The target was the bacterial medium/long-chain acyl-CoA thioesterase YigI: MSLTDDFKWVMNAPFLKLLGLEAVGVESGKVVSRLTVREDHHQQNGYVHAGVVGTMADHTAGAASATVMAEGFMPLTIEFKVNLLRPAVGRALVCEAKVLKAGKAVTVAESEVFAEDDNGEHKLVAKATVTLAVVPRR

The starting nanobody, numbered sequentially along the chain, was: QVQLQESGGGLVQAGGSLRLSCAVSGITSGFYVPYWYRQAPGKQRELVAIITVKGNTEYADSAKGRFTISRDNTKNTVYLQMDNLKPEDTAVYYCNAYYFLKRYWGQGTQVTVSS

In silico complex, binder last:
């Protein structure tokens, strides 16, 4: 698996540093990401905020899309839909994204977000479909 | 093929120190999340420490202030420095690598702390 400069650029976004999101597994058309859950990720009832889950799903899909784009191109999200299937509770969140279709102008990807407990067990908490534009990187 | 090999366990007196090592092969250095777990006889396996891909560390309450997880990406090796050891730390210690939704386990190394 080779990592392009465009993929590395996508994974170094400042907002990801804020969230603590990092890649843990990269291959063509697939990326796994992880973040450690912190107190400031929580919503008012102690679950991980849907905004964190949604950002994770969207950005990991963008990273997966970047692995199949020509050098010098970047993904730009057009839309995504997230189904929140279970309250997000755990030590960490993990997301697997995979490219479903890599078109010339548009890429469609799918993300699944899991919560990890203290024993390392995963439960599915969200699933998303993400549509991304393929645009030149400036 | 992914392989993890722990070393550095042994018998140590209470108050002493040990450094565990976990040599990792079959995964590109810096693309997995290392964990240390331990399991004492008759008890469930418990988390000890985690080091993220970017080097941030997390510890179980029982390990905070006494244990330090680290990694050396040039050697693809993960470490657990254990200081001020107590008899309650006696266990088999396992390293674990999380990569692409899979967990890979070492065979474990015995740590025995005598009073």
């Amino acid at each position: 698996m080779s990592l392009t400069d465009d993929f590395k650029w996508v994974m170094n976004a400042p907002f990801l540093k804020l969230l603590g999101l990092e890649a843990v597994g990269v291959e063509s058309g697939k990326v796994v990401s992880r973040l450690t859950v912190r107190e400031d990720h929580h919503q008012q009832n102690g679950y991980v905020h849907a905004g964190v889950v949604g950002t994770m799903a969207d950005h990991t899909a963008g990273a997966a899309s970047a692995t199949v784009m020509a050098e010098g191109f970047m993904p730009l999200t057009i839309e995504f839909k997230v189904n929140l299937l279970r309250p997000a509770v755990g030590r960490a969140l993990v997301c697997e994204a995979k490219v479903l279709k890599a078109g010339k102008a548009v890429t469609v990807a799918e993300s699944e977000v899991f919560a990890e407990d203290d024993n390392g067990e995963h439960k599915l908490v969200a699933k998303a479909t993400v549509t991304l534009a393929v645009v030149p990187r400036r | 093929q992914v392989q993890l090999q722990e070393s550095g366990g042994g018998l140590v007196q209470a108050g002493g120190s040990l450094r565990l090592s976990c040599a990792v092969s079959g995964i590109t250095s810096g693309f997995y999340v290392p964990y240390w777990y331990r399991q004492a006889p008759g008890k469930q396996r418990e988390l000890v420490a985690i080091i993220t891909v970017k080097g941030n560390t997390e510890y179980a309450d029982s390990a905070k202030g006494r244990f330090t997880i680290s990694r050396d990406n040039t050697k693809n090796t993960v470490y657990l420095q254990m200081d001020n050891l107590k008899p309650e730390d006696t266990a088999v210690y396992y390293c674990n690598a999380y990569y692409f939704l899979k967990r890979y386990w070492g065979q474990g190394t015995q740590v025995t702390v005598s009073s």

All structures were computed rather than measured, as was every judgement of whether a change strengthened, weakened or preserved binding.

The first mutant combined F31A in CDR1 with T52E in CDR2, and what it produced was weaker predicted binding than the starting design, our initial template. F31 had packed against the target's L3, whereas alanine only grazed target V24. The glutamate gained a salt bridge to target R34, but the neighbouring V53 and K54 lost their backbone hydrogen bonds to target E22. The new charge pair may have come at the expense of the loop's fit, although either substitution could have been responsible.

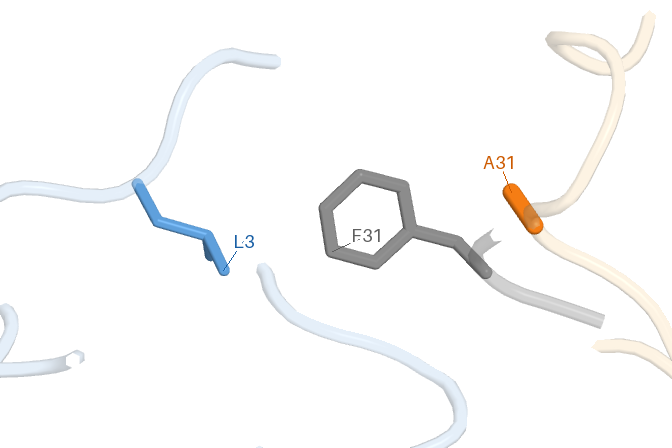
F31A beside target L3, with the old side chain in gray, the new one in orange and target residues in blue. The close-ups each come from a single predicted structure, whose polar contacts are dashed; some don't hold up in repeat predictions, and the text doesn't count them.

Our model estimated that Y35F in CDR1, together with F100L in CDR3, diminished binding. Without its hydroxyl, residue 35 could no longer hydrogen-bond to the target's R34 and E116. Meanwhile F100 had lain across target G25, V26, E27, K30 and V32, and leucine retained only G25. A flat ring probably covered that stretch better than a branched chain could, but this mutant did not separate the two losses.

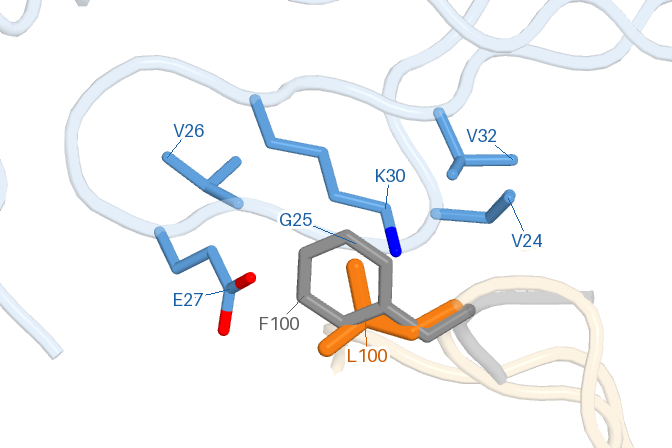
F100L against target V24, G25, V26, E27, K30 and V32.

Set against the template, Y99N with L101I was predicted to be far weaker. In CDR3, Y99 had rested on the target's G25, and L101 on its V32 and E96. The mutant could not be placed on the target with confidence, so there were no new contacts to read. Losing a ring and moving a branch point closer to the backbone might each have unsettled the loop.

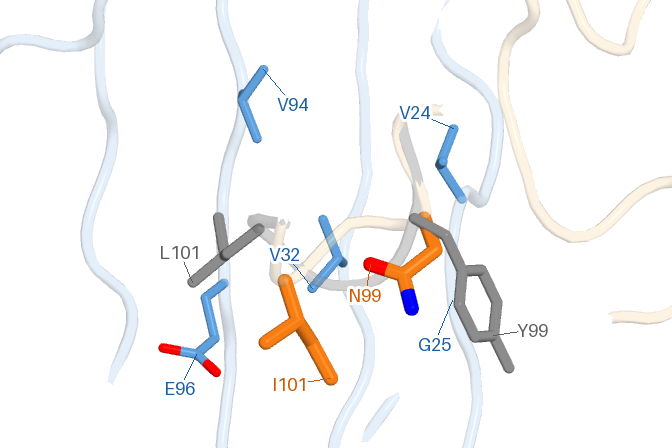
Y99N and L101I laid onto the template's pose, near target V24, G25, V32, V94 and E96.

The V53I mutant, altered in CDR2, was predicted to bind less well. Isoleucine kept valine's backbone hydrogen bond and packing with target E22, and also reached target V24, while the binder's Y98 lost its own contact with V24. The extra carbon may simply have competed for a surface that was already covered.

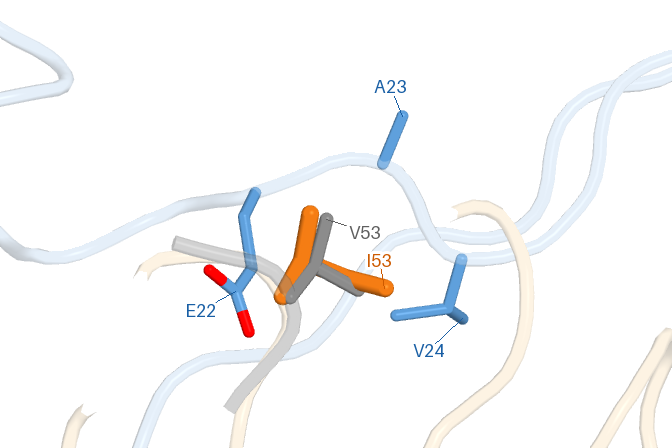
V53I beside target E22, A23 and V24.

R103T, in CDR3, produced a large drop in predicted binding. The arginine had formed a salt bridge with target E116, and had both packed against target G120 and hydrogen-bonded to its backbone. Threonine has neither the reach nor the charge for this, and the mutant had no reliable pose, which suggested that R103 was an anchor.

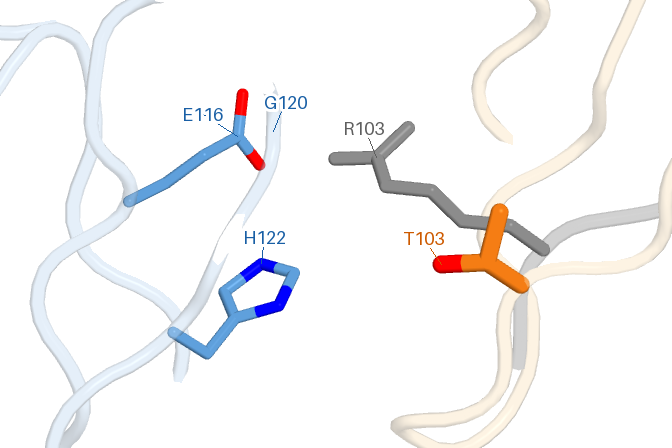
R103T near target E116, G120 and H122.

By our estimate, V33R in CDR1 combined with E58D in CDR2 greatly diminished binding. V33 had packed on the target's V24, while E58 had made salt bridges to its R34 and R91 and a hydrogen bond to its T36. Again no trustworthy pose emerged. The pair put a long cation at a small hydrophobic site and shortened an acid, and either might have done the damage.

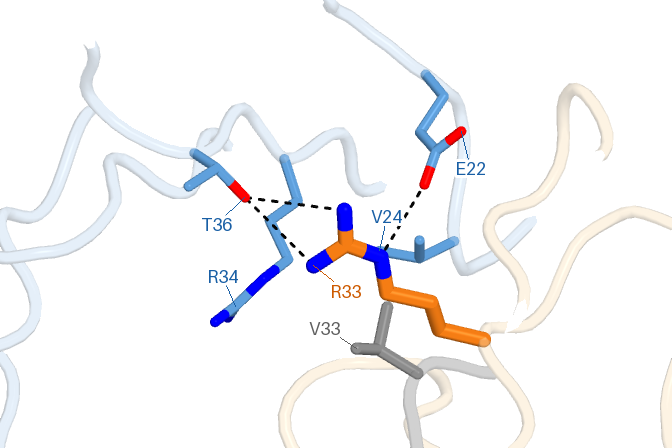
V33R near target E22, V24, R34 and T36.

E58D alone, compared with the template, came out far stronger in the prediction and became the new template. Aspartate kept the salt bridge to target R91 and packed against R91 and T36, but gave up the bridge to R34 and the hydrogen bond to T36. The loss of polar contacts did not explain the gain; perhaps the shorter, less flexible acid let the surfaces settle together more comfortably. The result also pointed to V33R as the cause of the previous drop, plausibly through crowding and repulsion near target R34.

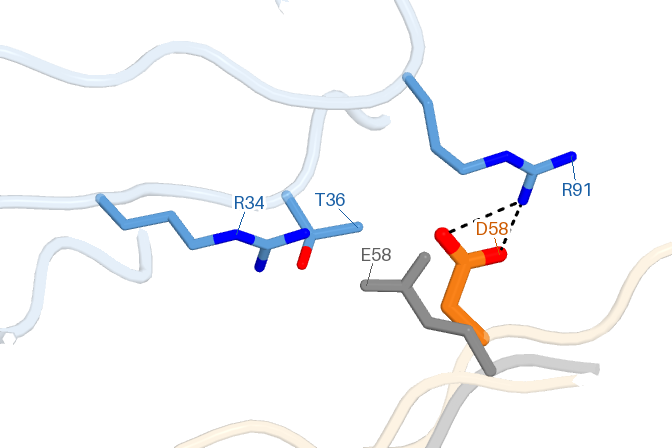
E58D with target R34, T36 and R91.

The T52P mutant was expected to bind far worse. This CDR2 threonine had only brushed the target's E22, R34 and T36, and proline still brushed E22 and T36. Elsewhere, F31 gained packing on target V26 and R103 lost its packing on target G120. Such small shifts hardly accounted for the result, and I suspected that proline, with its restricted backbone and missing amide hydrogen, had strained the loop.

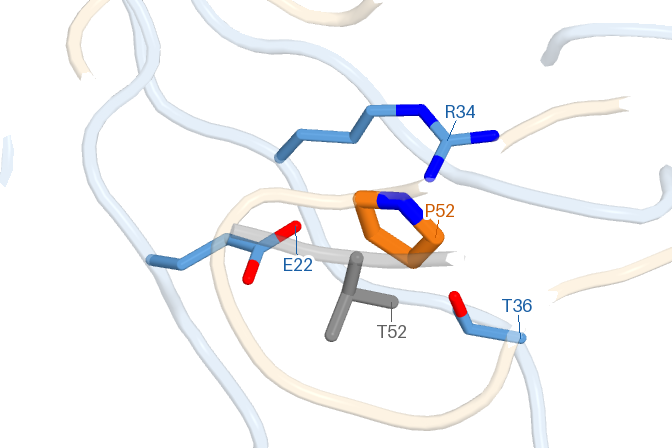
T52P near target E22, R34 and T36.

What F31L and V53P produced together was tighter predicted binding, and both were carried forward. F31 had by now been only skimming the target's T4 and V24, whereas leucine packed on V24. Proline also settled on V24, giving up valine's contacts with target E22. Around it, T52 and K54 gained packing on E22 and N56 gained a hydrogen bond to it, although I50 came away from target R91. Proline may have shaped CDR2 to surround that glutamate, but the credit could not be divided between the substitutions.

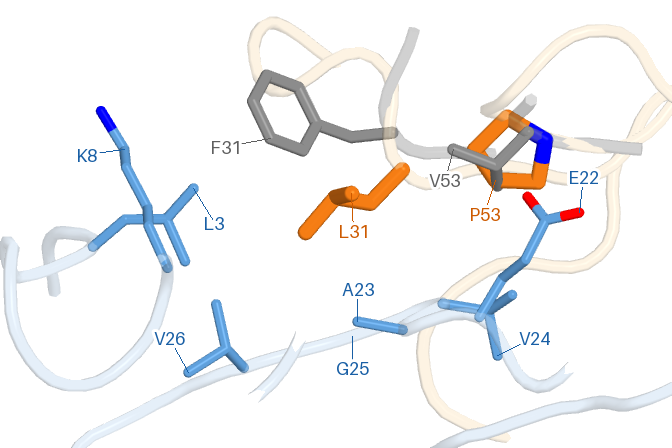
F31L and V53P near target L3, K8 and the stretch from E22 to V26.

Our model estimated that K54G, in CDR2, reduced binding. The lysine had hydrogen-bonded to target N12 and packed on target E22, where its positive charge was a natural match. Glycine retained only the backbone hydrogen bond to E22. T52 and N56 also lost their hold on that residue, and L31 left target V24, so the missing side chain and added flexibility seemed to loosen the surroundings too.

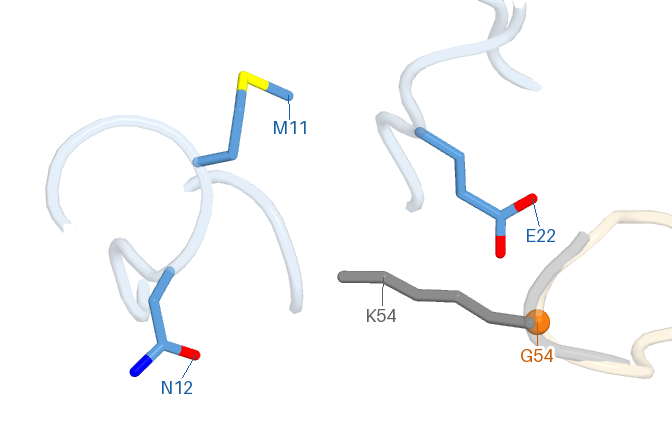
K54G with target M11, N12 and E22.

Against the template, L31D with F100W was weaker in the prediction. Aspartate left the hydrophobic target V24 and touched target M1 instead. Tryptophan covered the same target residues as F100, but lacked its backbone-to-backbone hydrogen bond with V24. V33 also lost its packing on target R34, and Y98 on V24. The larger ring thus reached nothing new, though the charge at position 31 could equally have been the problem.

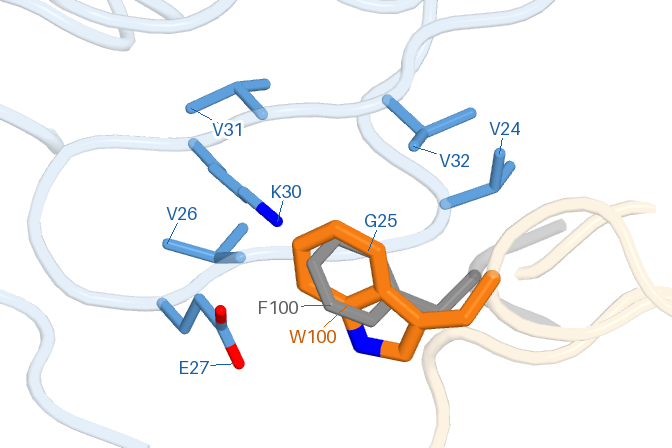
F100W over target V24 to E27 and K30 to V32.

The mutant carrying Y99W and F100T was predicted to bind far worse. Y99 had been only lightly in touch with the target's V24 and G25, and tryptophan found no steady contact. Threonine lost both the broad packing and the backbone hydrogen bond of F100, merely grazing target E27. Packing by V33, D58 and Y98 was also reduced. Loss of the phenyl ring seemed the likelier cause, although it was not tested alone.

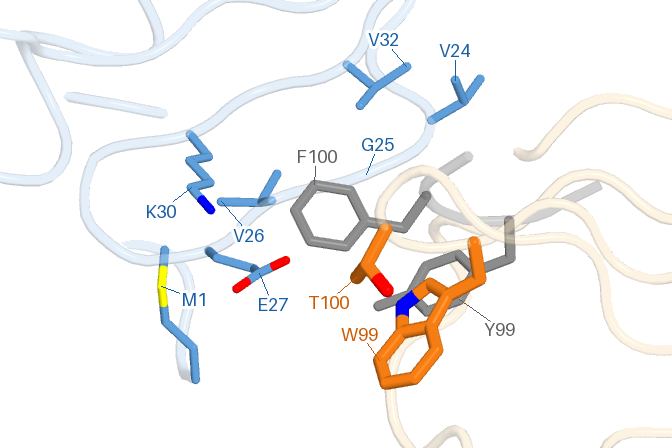
Y99W and F100T near target M1, V24 to E27, K30 and V32.

Y98L, in CDR3, produced tighter predicted binding and was taken into the template. Tyrosine had packed on the target's V24, V94 and H122, and leucine kept only H122. L31 and P53 also came off V24, but L101 now reached target F114. The smaller side chain may have let CDR3 seat itself better, though the contacts gave only a partial explanation.

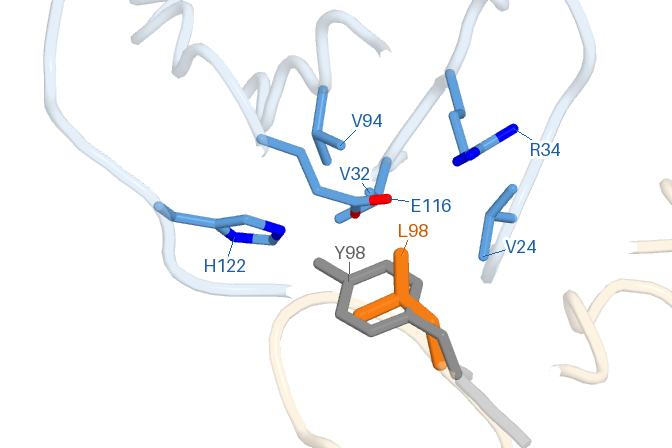
Y98L among target V24, V32, R34, V94, E116 and H122.

We estimated that Y35V left binding about the same, and the template kept its tyrosine. Valine made no steady contact, forfeiting the hydrogen bonds to target R34 and E116, while the framework residue Y37 gained one to the backbone of target N119. The tyrosine's bonds were apparently dispensable here, perhaps because water could satisfy those charged groups. In hindsight, this made F100L the more likely culprit in the earlier pairing with Y35F.

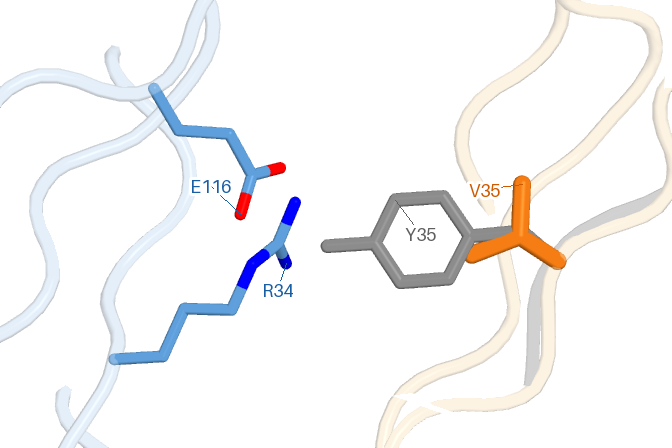
Y35V beside target R34 and E116.

P53K, relative to the template, was computed to be weaker. Proline had only grazed the target's E22 and A23. Lysine packed on E22 and V24, made a backbone hydrogen bond to E22 and bonded to the backbone of A23. However, T52 and N56 lost their contacts with E22, and Y59 lost its backbone hydrogen bond to target R91. As with isoleucine, more contact at position 53 came at a neighbour's expense, suggesting that a compact residue suited the loop better.

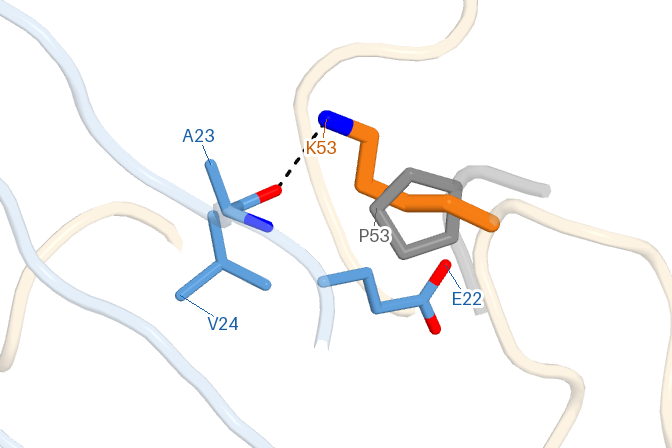
P53K with target E22, A23 and V24.

The Y59R mutant, changed in CDR2, was predicted to bind about as well and was not carried forward. Both residues hydrogen-bonded to target R91 through their backbone, which probably explained why the side chain mattered so little. A new hydrogen bond from Y37 to the backbone of target D118 brought no evident benefit.

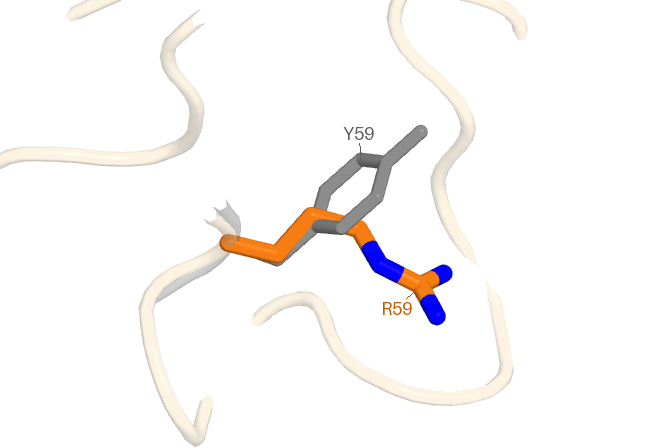
Y59R, with no target residue close enough to be drawn.

What V33A produced was essentially unaltered predicted binding, so valine stayed. It had packed on the target's V24 and R34, which alanine only just reached, but L31 gained packing on target A23 and P53 on V24. The neighbours seemed able to make up for a smaller residue at a site that had apparently not accommodated arginine.

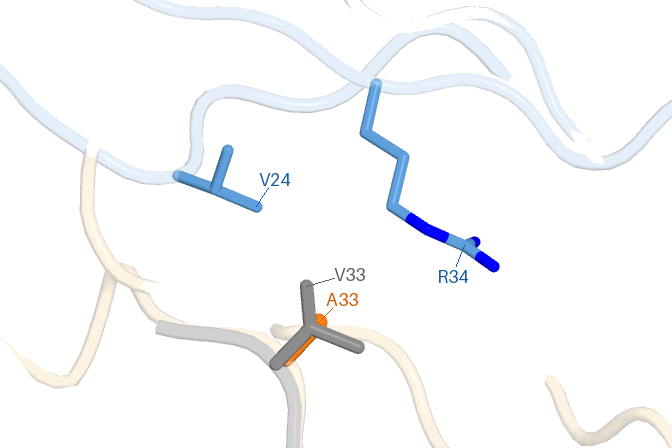
V33A near target V24 and R34.

Our model estimated that D58K diminished binding. The salt bridge to target R91 disappeared, and lysine made only glancing contact with R91 and T36. L47 and Y59 also lost their hold on R91, and Y37 on target N119, despite some new packing by L31 and Y35. Placing a positive charge beside the target's arginine had probably disturbed this side of the interface, and aspartate was retained.

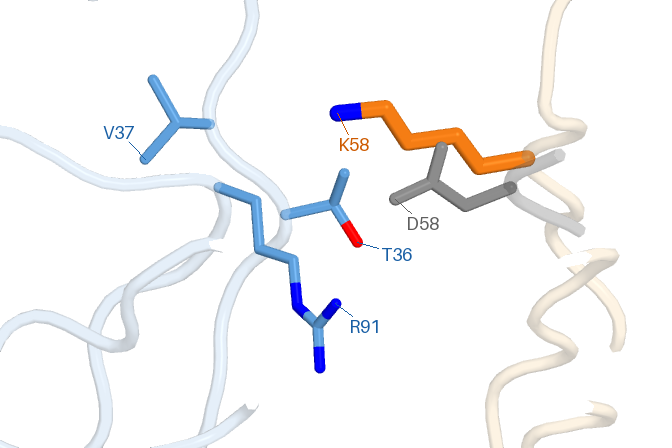
D58K near target T36, V37 and R91.

The best design overall carried F31L, V53P, E58D and Y98L. It had a confidently modelled interface and was predicted to bind far better than the starting nanobody: QVQLQESGGGLVQAGGSLRLSCAVSGITSGLYVPYWYRQAPGKQRELVAIITPKGNTDYADSAKGRFTISRDNTKNTVYLQMDNLKPEDTAVYYCNALYFLKRYWGQGTQVTVSS

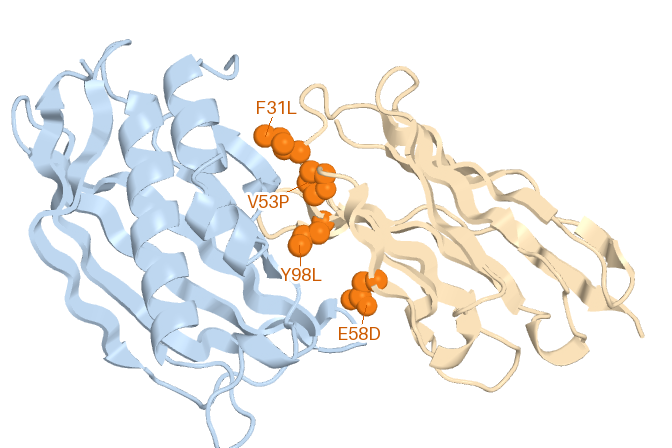
The final complex, with the target in pale blue, the binder in pale orange and the side chains that differ from the start as orange spheres.

Taken together, the predictions favored a binder that met this mostly strand-built face of YigI with a well-placed charge on either side. One was a short acid at position 58, facing target R91, where aspartate did much better than glutamate and lysine was unfavorable. The other was R103, long enough to pair with target E116 and reach the backbone of G120. In CDR3, the models favored phenylalanine at 100, spread over target G25 to E27, K30 and V32, and leucine rather than tyrosine at 98, against H122. Y99 and L101 were best left alone, the latter covering V32, E96 and F114, although neither they nor F100 were ever changed singly.

Around target E22, the predictions favored T52, K54 and N56 making the contacts, with proline at 53 and leucine at 31 having helped as a pair. Position 33 accepted valine or alanine, and the side chains at 35 and 59 appeared to offer some freedom. The changes to avoid were proline at 52, larger residues at 53, glycine at 54, a short neutral residue at 103 and, most likely, arginine at 33. Extra contacts were no guarantee of better predicted binding, and both single substitutions that improved it made a side chain smaller.